Client: How does an antibody grip a site where nonpolar side chains and exposed strand backbone lie among lysines and acidic residues? My target is a DUF2283 domain-containing protein from Methanobacterium.

Target: MINKKPEKMGMEYDLKNDSLFLYKKDKTNYNESIEIGEDFILDFDENSVPISFEMLDVSKILGVKKFSVKNLKKLSGVIGISKDSIRIKLEFIVPAHREKLKKPVLFEVPNDFNLPNTITNLDLAKA

Starting Fv: VH: EVQLQQSGPELVKPGASVKMSCKASGYTFTDYAMHWVKQKPGQGLEWIGYIDPGDGDTKYNEKFKGKATLTSDKSSSTAYMELSSLASEDSAVYYCARDETLIDMAYWGQGTLVTVSA VL: NIMMTQSPSSLAVSAGEKVTMSCKSSQSFPSTKYVPPAIAWYQQKPGQSPKLLIYWAPIRFSGVPDRFTGSGSGTDFTLTISSVQAEDLAVYYCHQSSYGNTFGGGTKLEIK

Here is the predicted structure of the unmutated complex.
Amino acid sequence: MINKKPEKMGMEYDLKNDSLFLYKKDKTNYNESIEIGEDFILDFDENSVPISFEMLDVSKILGVKKFSVKNLKKLSGVIGISKDSIRIKLEFIVPAHREKLKKPVLFEVPNDFNLPNTITNLDLAKA
Amino acid sequence: EVQLQQSGPELVKPGASVKMSCKASGYTFTDYAMHWVKQKPGQGLEWIGYIDPGDGDTKYNEKFKGKATLTSDKSSSTAYMELSSLASEDSAVYYCARDETLIDMAYWGQGTLVTVSA
Amino acid sequence: NIMMTQSPSSLAVSAGEKVTMSCKSSQSFPSTKYVPPAIAWYQQKPGQSPKLLIYWAPIRFSGVPDRFTGSGSGTDFTLTISSVQAEDLAVYYCHQSSYGNTFGGGTKLEIK
């Protein structure tokens, strides 16, 4: 069932390793992780529902400084899993030179993992 | 459902100013930027600027600096555009459009017709 | 200042025909493995507000028929309508939002 209200996620940014980890704030029953491509890790609960998401080389991918990622103003996204594909759409709003830059991210791979159809909408939770 | 209701048509004289409104409903007004777009009769779309109602940040097409002023009122969920020193080339339909996160301008108002007549 | 140039300015086709229209930018929109160009296509039917068809270059907006396809990279972007229908009579605008905001001049599509 598609939930139109976004899941409010916690965030950890590892400045040293340039990795971003988004996770459900509520208790979850972690079951398994899947690496999708070279730069994304998606974690699932026992019902094959995404519960957390790790993005590697974030500042390099966005073409911004690590400080901009650390101080991001907004992050929204949708993880869509269908019979044919896994699609990750993100929109970062990061500070740069007294401006806000909007950085779209789109990643799509075949669903070779036999994952059930889901749509997960997410927003970064406020502090 | 998301709706953008724009103010009615304006008939104004050259040299005057006009202020039009775009009332938003069906969403959290301060979470999305509002764009303004000009369309002269029989002509194309021209981007004027946007306002972020959350922090009041604005960005203008250089062509419209000094012509257009974008403001918003959080309490009424309304975005405003004021056009100054009106001339015949300002006669157009003016649209507001919400910047849709992860997409683009998916929601548009119905347009406000401004006619500048001597 | 990025300019978006659309061609042709108008065209007329019979229902069922394939249509391709062009949008060229004055600057390249480099796409990376994960960062798409912020290129959109809008449809404006007579007397109506613009409607979003395509965003982030190839992504179809919800509810848009699959006969509409966006493609392109660098400076060259296209909108293709695989089998034109009578209700597709409109002006089509491309738009970029990677570096500010710019609309193309539009392509008017008529159905014979």

Consultant: It has to cover the nonpolar parts without stranding charges or hydrogen-bonding groups. Every structure and outcome here is computed, not measured. Numbering is sequential along each chain, and each step builds on the best design so far, the reference.

Client: Does the heavy Leu102→Phe/light Pro36→Arg/light Ile59→Ala variant hold the target more tightly?

Consultant: Seemingly not; its predicted grip loosens. The pose shifts, and heavy Phe102 in CDR-H3 lacks leucine's backbone hydrogen bonds to target Lys89 and Glu91. Light Arg36 gains a salt bridge to target Glu108, but light Ala59 leaves target Leu106, and light Tyr55 loses its bond to target Lys89. No single mutation can be blamed.

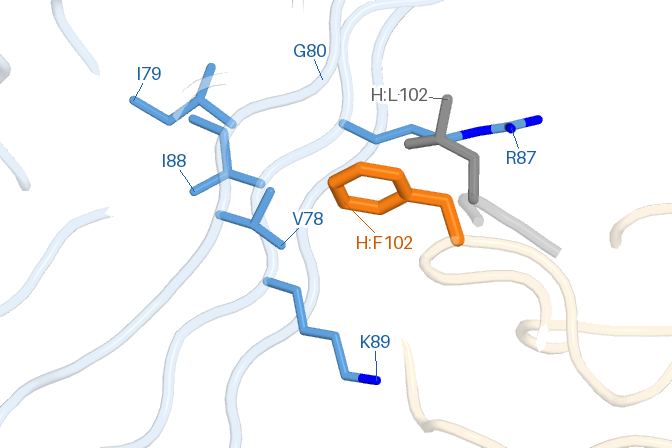
Heavy Leu102→Phe near target Val78, Ile88 and Lys89, with the old binder laid onto the new pose, old side chain gray, new orange and target blue. In every panel, a dashed line is a polar contact in that particular model; the text goes by what most predictions agree on, which may be fewer bonds.

Client: I'm curious whether light Tyr34→Phe leaves the target bound more firmly.

Consultant: No, less firmly, as modelled. This CDR-L1 ring still nestles against target Phe40, Ile61 and Phe107, but the hydroxyl's bond to target Asp39 disappears, as does the salt bridge between light Lys33 and target Glu38. The hydroxyl probably helps position the loop.

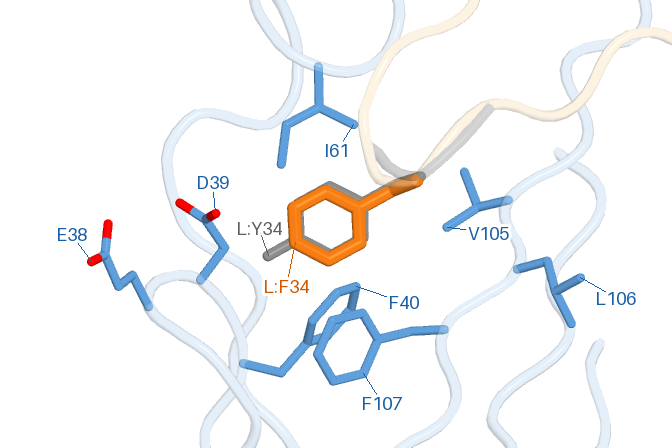
Light Tyr34→Phe beside target Glu38, Asp39 and Phe40.

Client: Your verdict on heavy Leu102→Trp: help, hindrance or neither?

Consultant: A large predicted hindrance. Leucine lies across the target strands at Ser76, Gly77 and Lys89 through Glu91, whereas with tryptophan the antibody cannot be placed reliably. The indole is probably too bulky.

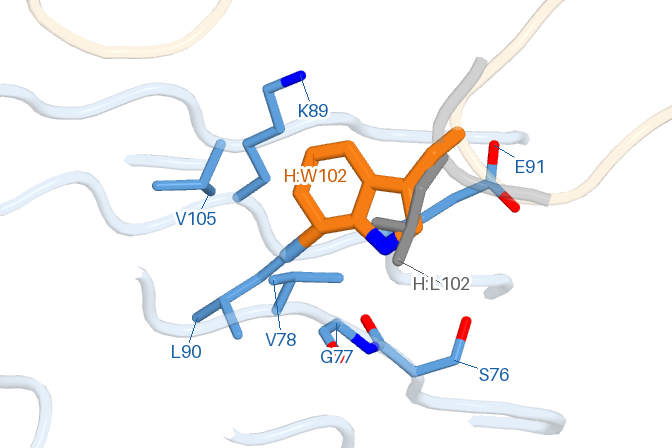
Heavy Leu102→Trp with target Ser76, Gly77 and Lys89.

Client: Does light Thr32→Asn tighten the hold?

Consultant: Seemingly yes, by prediction, and it becomes the reference. Threonine only grazes target Ile61, while asparagine hydrogen-bonds to its backbone, plausibly because the amide reaches farther. Nearby, light Val35 gains contact with target Leu62.

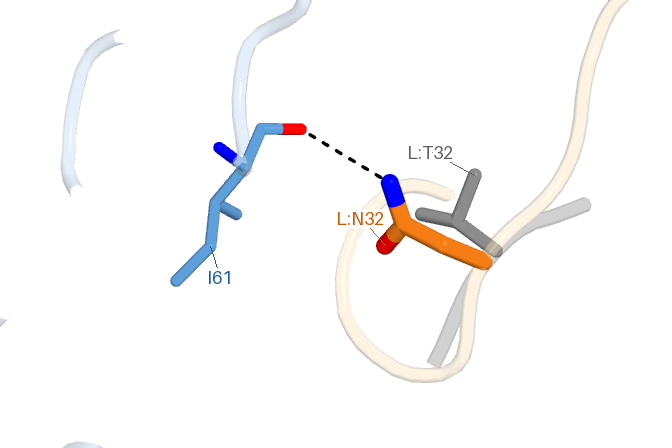
Light Thr32→Asn beside target Ile61.

Client: Is the target bound more firmly with heavy Thr101→Tyr/heavy Leu102→Trp/light Tyr34→Leu?

Consultant: No, far less firmly in the prediction, with no dependable arrangement. The mutations remove heavy Thr101's bond to target Lys74 and the light Tyr34 ring, though the tryptophan alone is already very damaging.

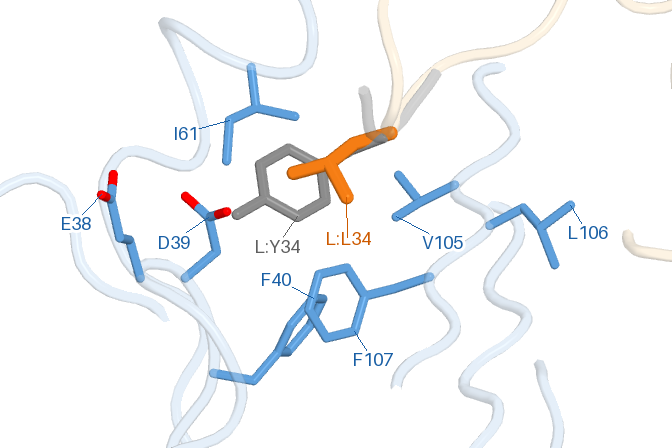
Light Tyr34→Leu with target Asp39, Phe40 and Phe107.

Client: Does light Tyr99→Ser help, hinder or neither?

Consultant: Neither, really; computed binding is similar, so the reference stays. Neither side chain at this CDR-L3 position engages the target consistently.

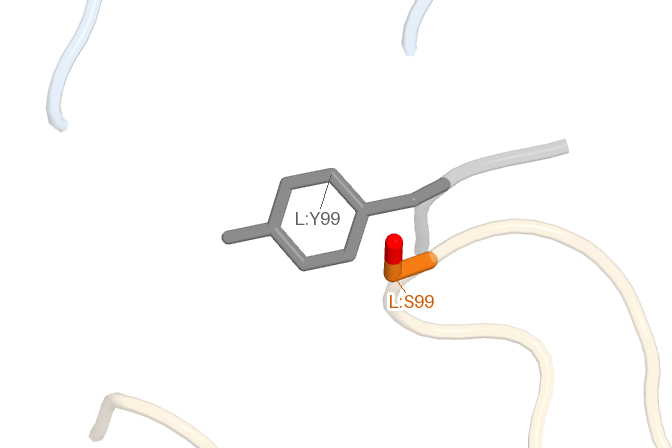
Light Tyr99→Ser, with no target residue close enough to draw.

Client: Does heavy Tyr50→Glu/heavy Asp52→Tyr/light Trp56→Tyr grip more tightly?

Consultant: Seemingly not; the modelled grip loosens. Heavy position 50 stays marginal, but heavy Tyr52 gives up a salt bridge to target Lys100. The smaller light Tyr56 keeps target Pro104 and Leu106 while losing Lys89, and heavy Leu102 drops its backbone bond to that lysine. Any of these losses could contribute.

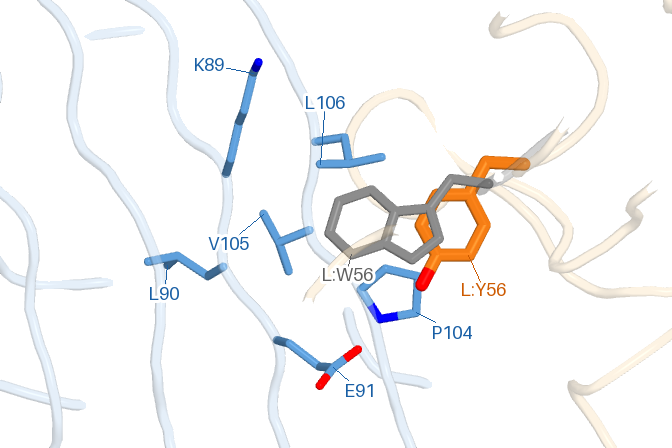
Light Trp56→Tyr among target Lys89, Pro104 and Leu106.

Client: I wonder whether heavy Thr101→Pro/light Ser98→Asp/light Tyr99→Ser binds more firmly than the reference.

Consultant: Yes, more firmly by prediction, and all three carry forward. The contacts explain little: heavy Pro101 gives up the bond to target Lys74, light Asp98 merely skims target Leu101, Lys102 and Lys103, and light Ser99 stays disengaged. Proline may stiffen CDR-H3, and aspartate may suit the lysines, but neither is tested alone.

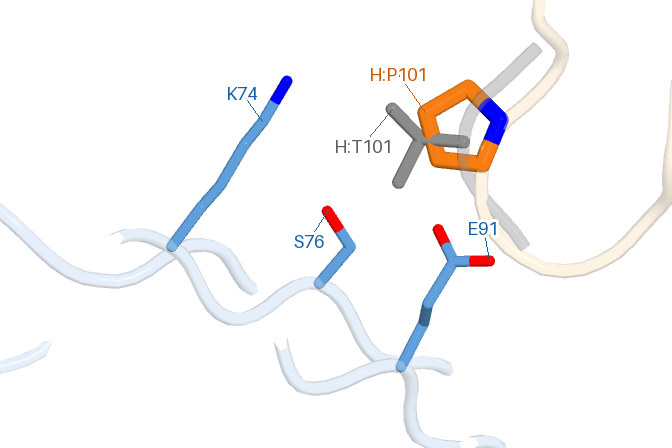
Heavy Thr101→Pro near target Lys74, Ser76 and Glu91.

Client: How do you judge heavy Asp57→Gly/heavy Leu102→Asp/light Tyr34→Trp?

Consultant: A large computed hindrance, leaving no trustworthy pose. Heavy Asp57's salt bridge to target Lys100 is removed, a charge replaces the packed leucine, and a bigger ring replaces the hydrogen-bonding tyrosine. Their effects cannot be separated.

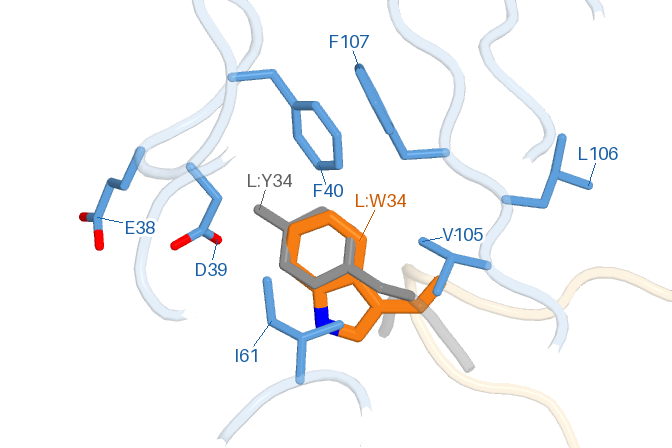
Light Tyr34→Trp with target Asp39, Ile61 and Phe107.

Client: Does heavy Asp55→Thr/heavy Asp99→Ala/heavy Leu102→Thr hold on more tightly?

Consultant: Seemingly not; its predicted grip loosens greatly. Salt bridges to target Lys100 and Lys102 vanish, and heavy Thr102 rests only against target Glu91, probably too short to span leucine's patch.

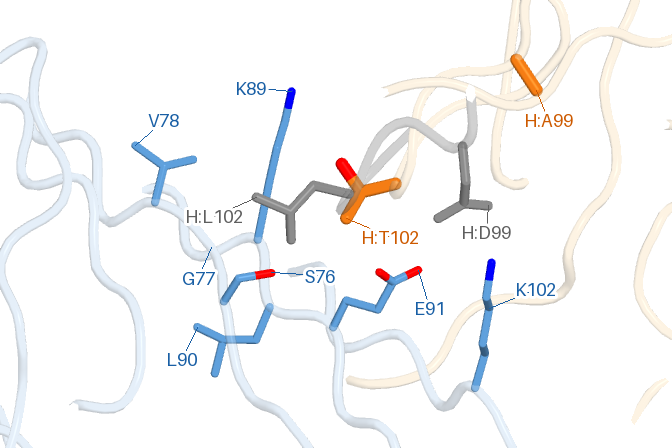
Heavy Leu102→Thr and heavy Asp99→Ala near target Lys89, Glu91 and Lys102.

Client: On the current reference, does light Tyr34→Phe leave the target more firmly bound?

Consultant: No, less firmly again in the prediction. The ring stays seated, but the links to target Asp39 and Glu38 both go, reinforcing the case for the hydroxyl.

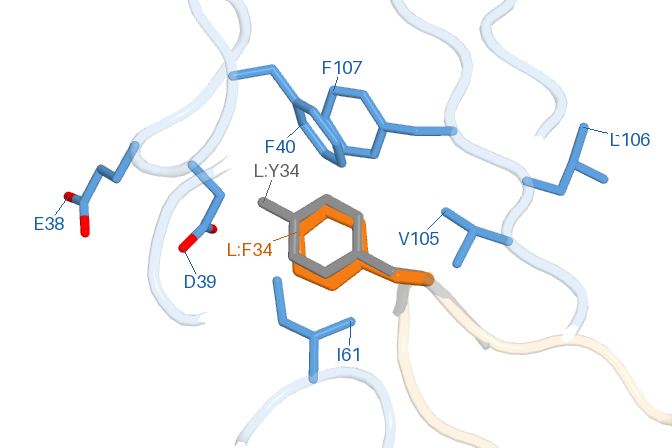
Light Tyr34→Phe beside target Glu38, Asp39 and Phe107.

Client: Is heavy Asp52→Asn/heavy Lys59→Ile/heavy Leu102→Asp a help, a hindrance or neither?

Consultant: A severe predicted hindrance, and the placement becomes uncertain. Heavy Asp52 is marginal by now, but heavy Lys59 pairs with target Glu99, which isoleucine cannot do. Burying aspartate in leucine's place is probably costly too, though this step doesn't isolate it.

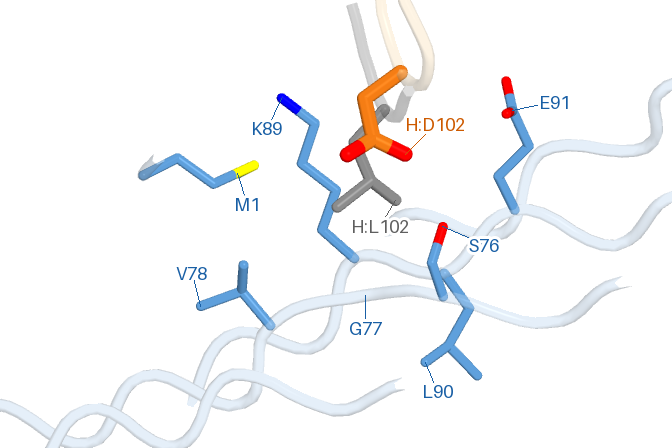
Heavy Leu102→Asp with target Ser76, Lys89 and Glu91.

Client: Does light Tyr55→Thr give a tighter hold?

Consultant: Seemingly not; the computed hold is much looser. This framework tyrosine hydrogen-bonds to target Lys89, which threonine apparently cannot reach. Heavy Leu102 also loses target Ser76 and Gly77, suggesting that the tyrosine supports the wider interface.

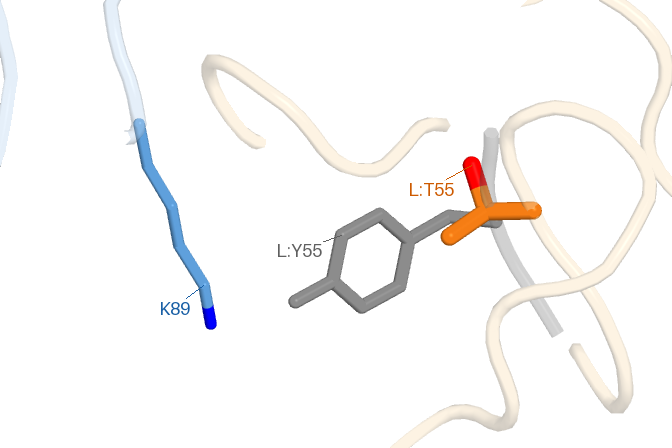
Light Tyr55→Thr beside target Lys89.

Client: I'd value your insight on whether heavy Asp55→Asn/heavy Asp57→Glu/heavy Leu102→Ile binds more firmly.

Consultant: No, less firmly, as predicted. Heavy Glu57 keeps its salt bridge to target Lys100, but neutral heavy Asn55 disengages. Heavy Ile102 covers less surface and lacks the backbone bonds to target Lys89 and Glu91, so branching may matter as well as hydrophobicity.

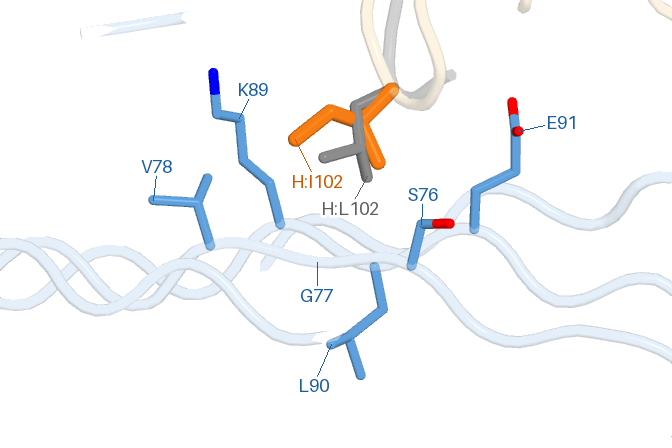
Heavy Leu102→Ile against target Ser76, Gly77 and Lys89.

Client: What is your verdict on light Ser97→Tyr?

Consultant: A large modelled hindrance. Serine just brushes target Lys102, and tyrosine finds no lasting partner. That hardly explains the drop; the ring may crowd the neighbouring loops.

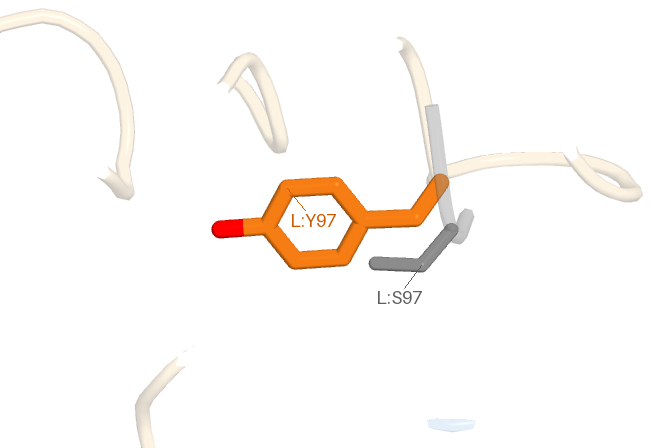
Light Ser97→Tyr, with no target residue within drawing range.

Client: Does the light Pro36→Leu variant hold on more tightly?

Consultant: Seemingly yes, by prediction, making it the reference. Proline lies against target Pro104, Val105 and Leu106. Leucine keeps the Leu106 contact and adds a backbone hydrogen bond to target Pro104, presumably through the NH that proline lacks. Light Ala38 and Tyr55 gain packing too, and these gains apparently outweigh the salt bridges lost by heavy Asp55 and Asp99.

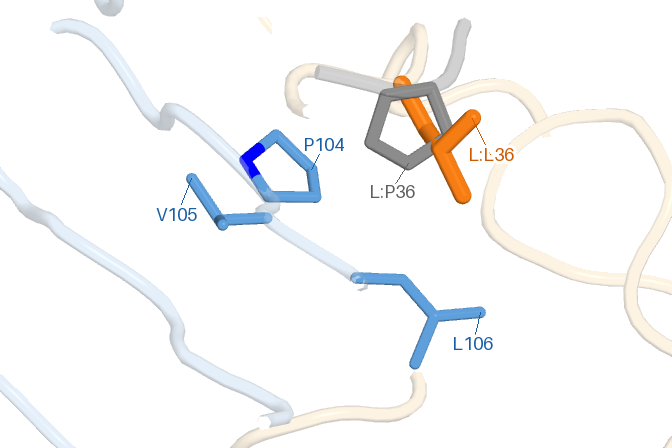
Light Pro36→Leu along target Pro104, Val105 and Leu106.

Client: Does heavy Pro101→Lys leave the target more firmly bound?

Consultant: No, about as firmly in the prediction, so proline stays. Lysine replaces glancing contacts with packing against target Ser76 and a salt bridge to target Asp123, while light Ser99 loses a hydrogen bond it now makes to target Glu99. These may cancel.

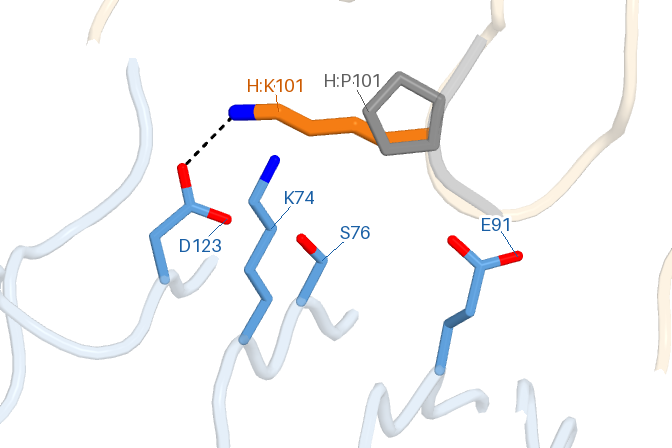
Heavy Pro101→Lys near target Ser76 and Asp123.

Client: Which design comes out best?

Consultant: The one carrying heavy Thr101→Pro/light Thr32→Asn/light Pro36→Leu/light Ser98→Asp/light Tyr99→Ser. Its predicted binding is far better than the start's, with a confidently modelled interface.

Final Fv: VH: EVQLQQSGPELVKPGASVKMSCKASGYTFTDYAMHWVKQKPGQGLEWIGYIDPGDGDTKYNEKFKGKATLTSDKSSSTAYMELSSLASEDSAVYYCARDEPLIDMAYWGQGTLVTVSA VL: NIMMTQSPSSLAVSAGEKVTMSCKSSQSFPSNKYVLPAIAWYQQKPGQSPKLLIYWAPIRFSGVPDRFTGSGSGTDFTLTISSVQAEDLAVYYCHQSDSGNTFGGGTKLEIK

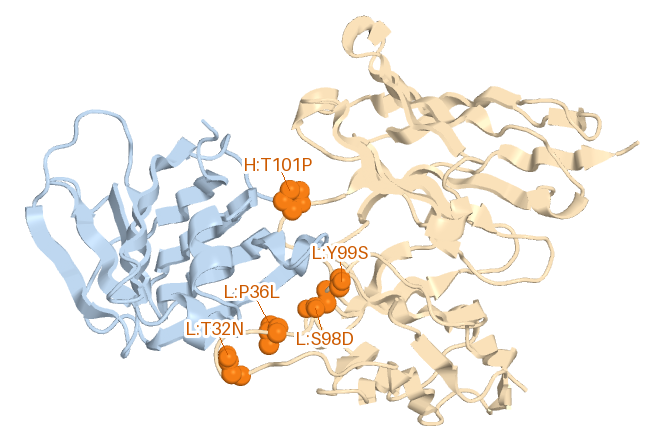
The final complex, target pale blue and binder pale orange, with side chains that differ from the start as orange spheres.

Client: So what does this target want from a binder?

Consultant: The predictions favor leucine at heavy 102, lying across the strands with backbone bonds to target Lys89 and Glu91. They favor tyrosine at light 34, its ring against target Phe40, Ile61 and Phe107 and its hydroxyl on Asp39, and another at light 55 to reach target Lys89. Asparagine at light 32 and leucine at light 36 add bonds to the target's backbone. Around these, heavy Asp57 and light Lys33 complement target Lys100 and Glu38, though an added salt bridge need not help.

They argue against tryptophan at heavy 102, and every other replacement there also fares worse, albeit alongside other mutations. They likewise disfavor removing the hydroxyl at light 34, shortening light 55, or putting a bulky ring at light 97.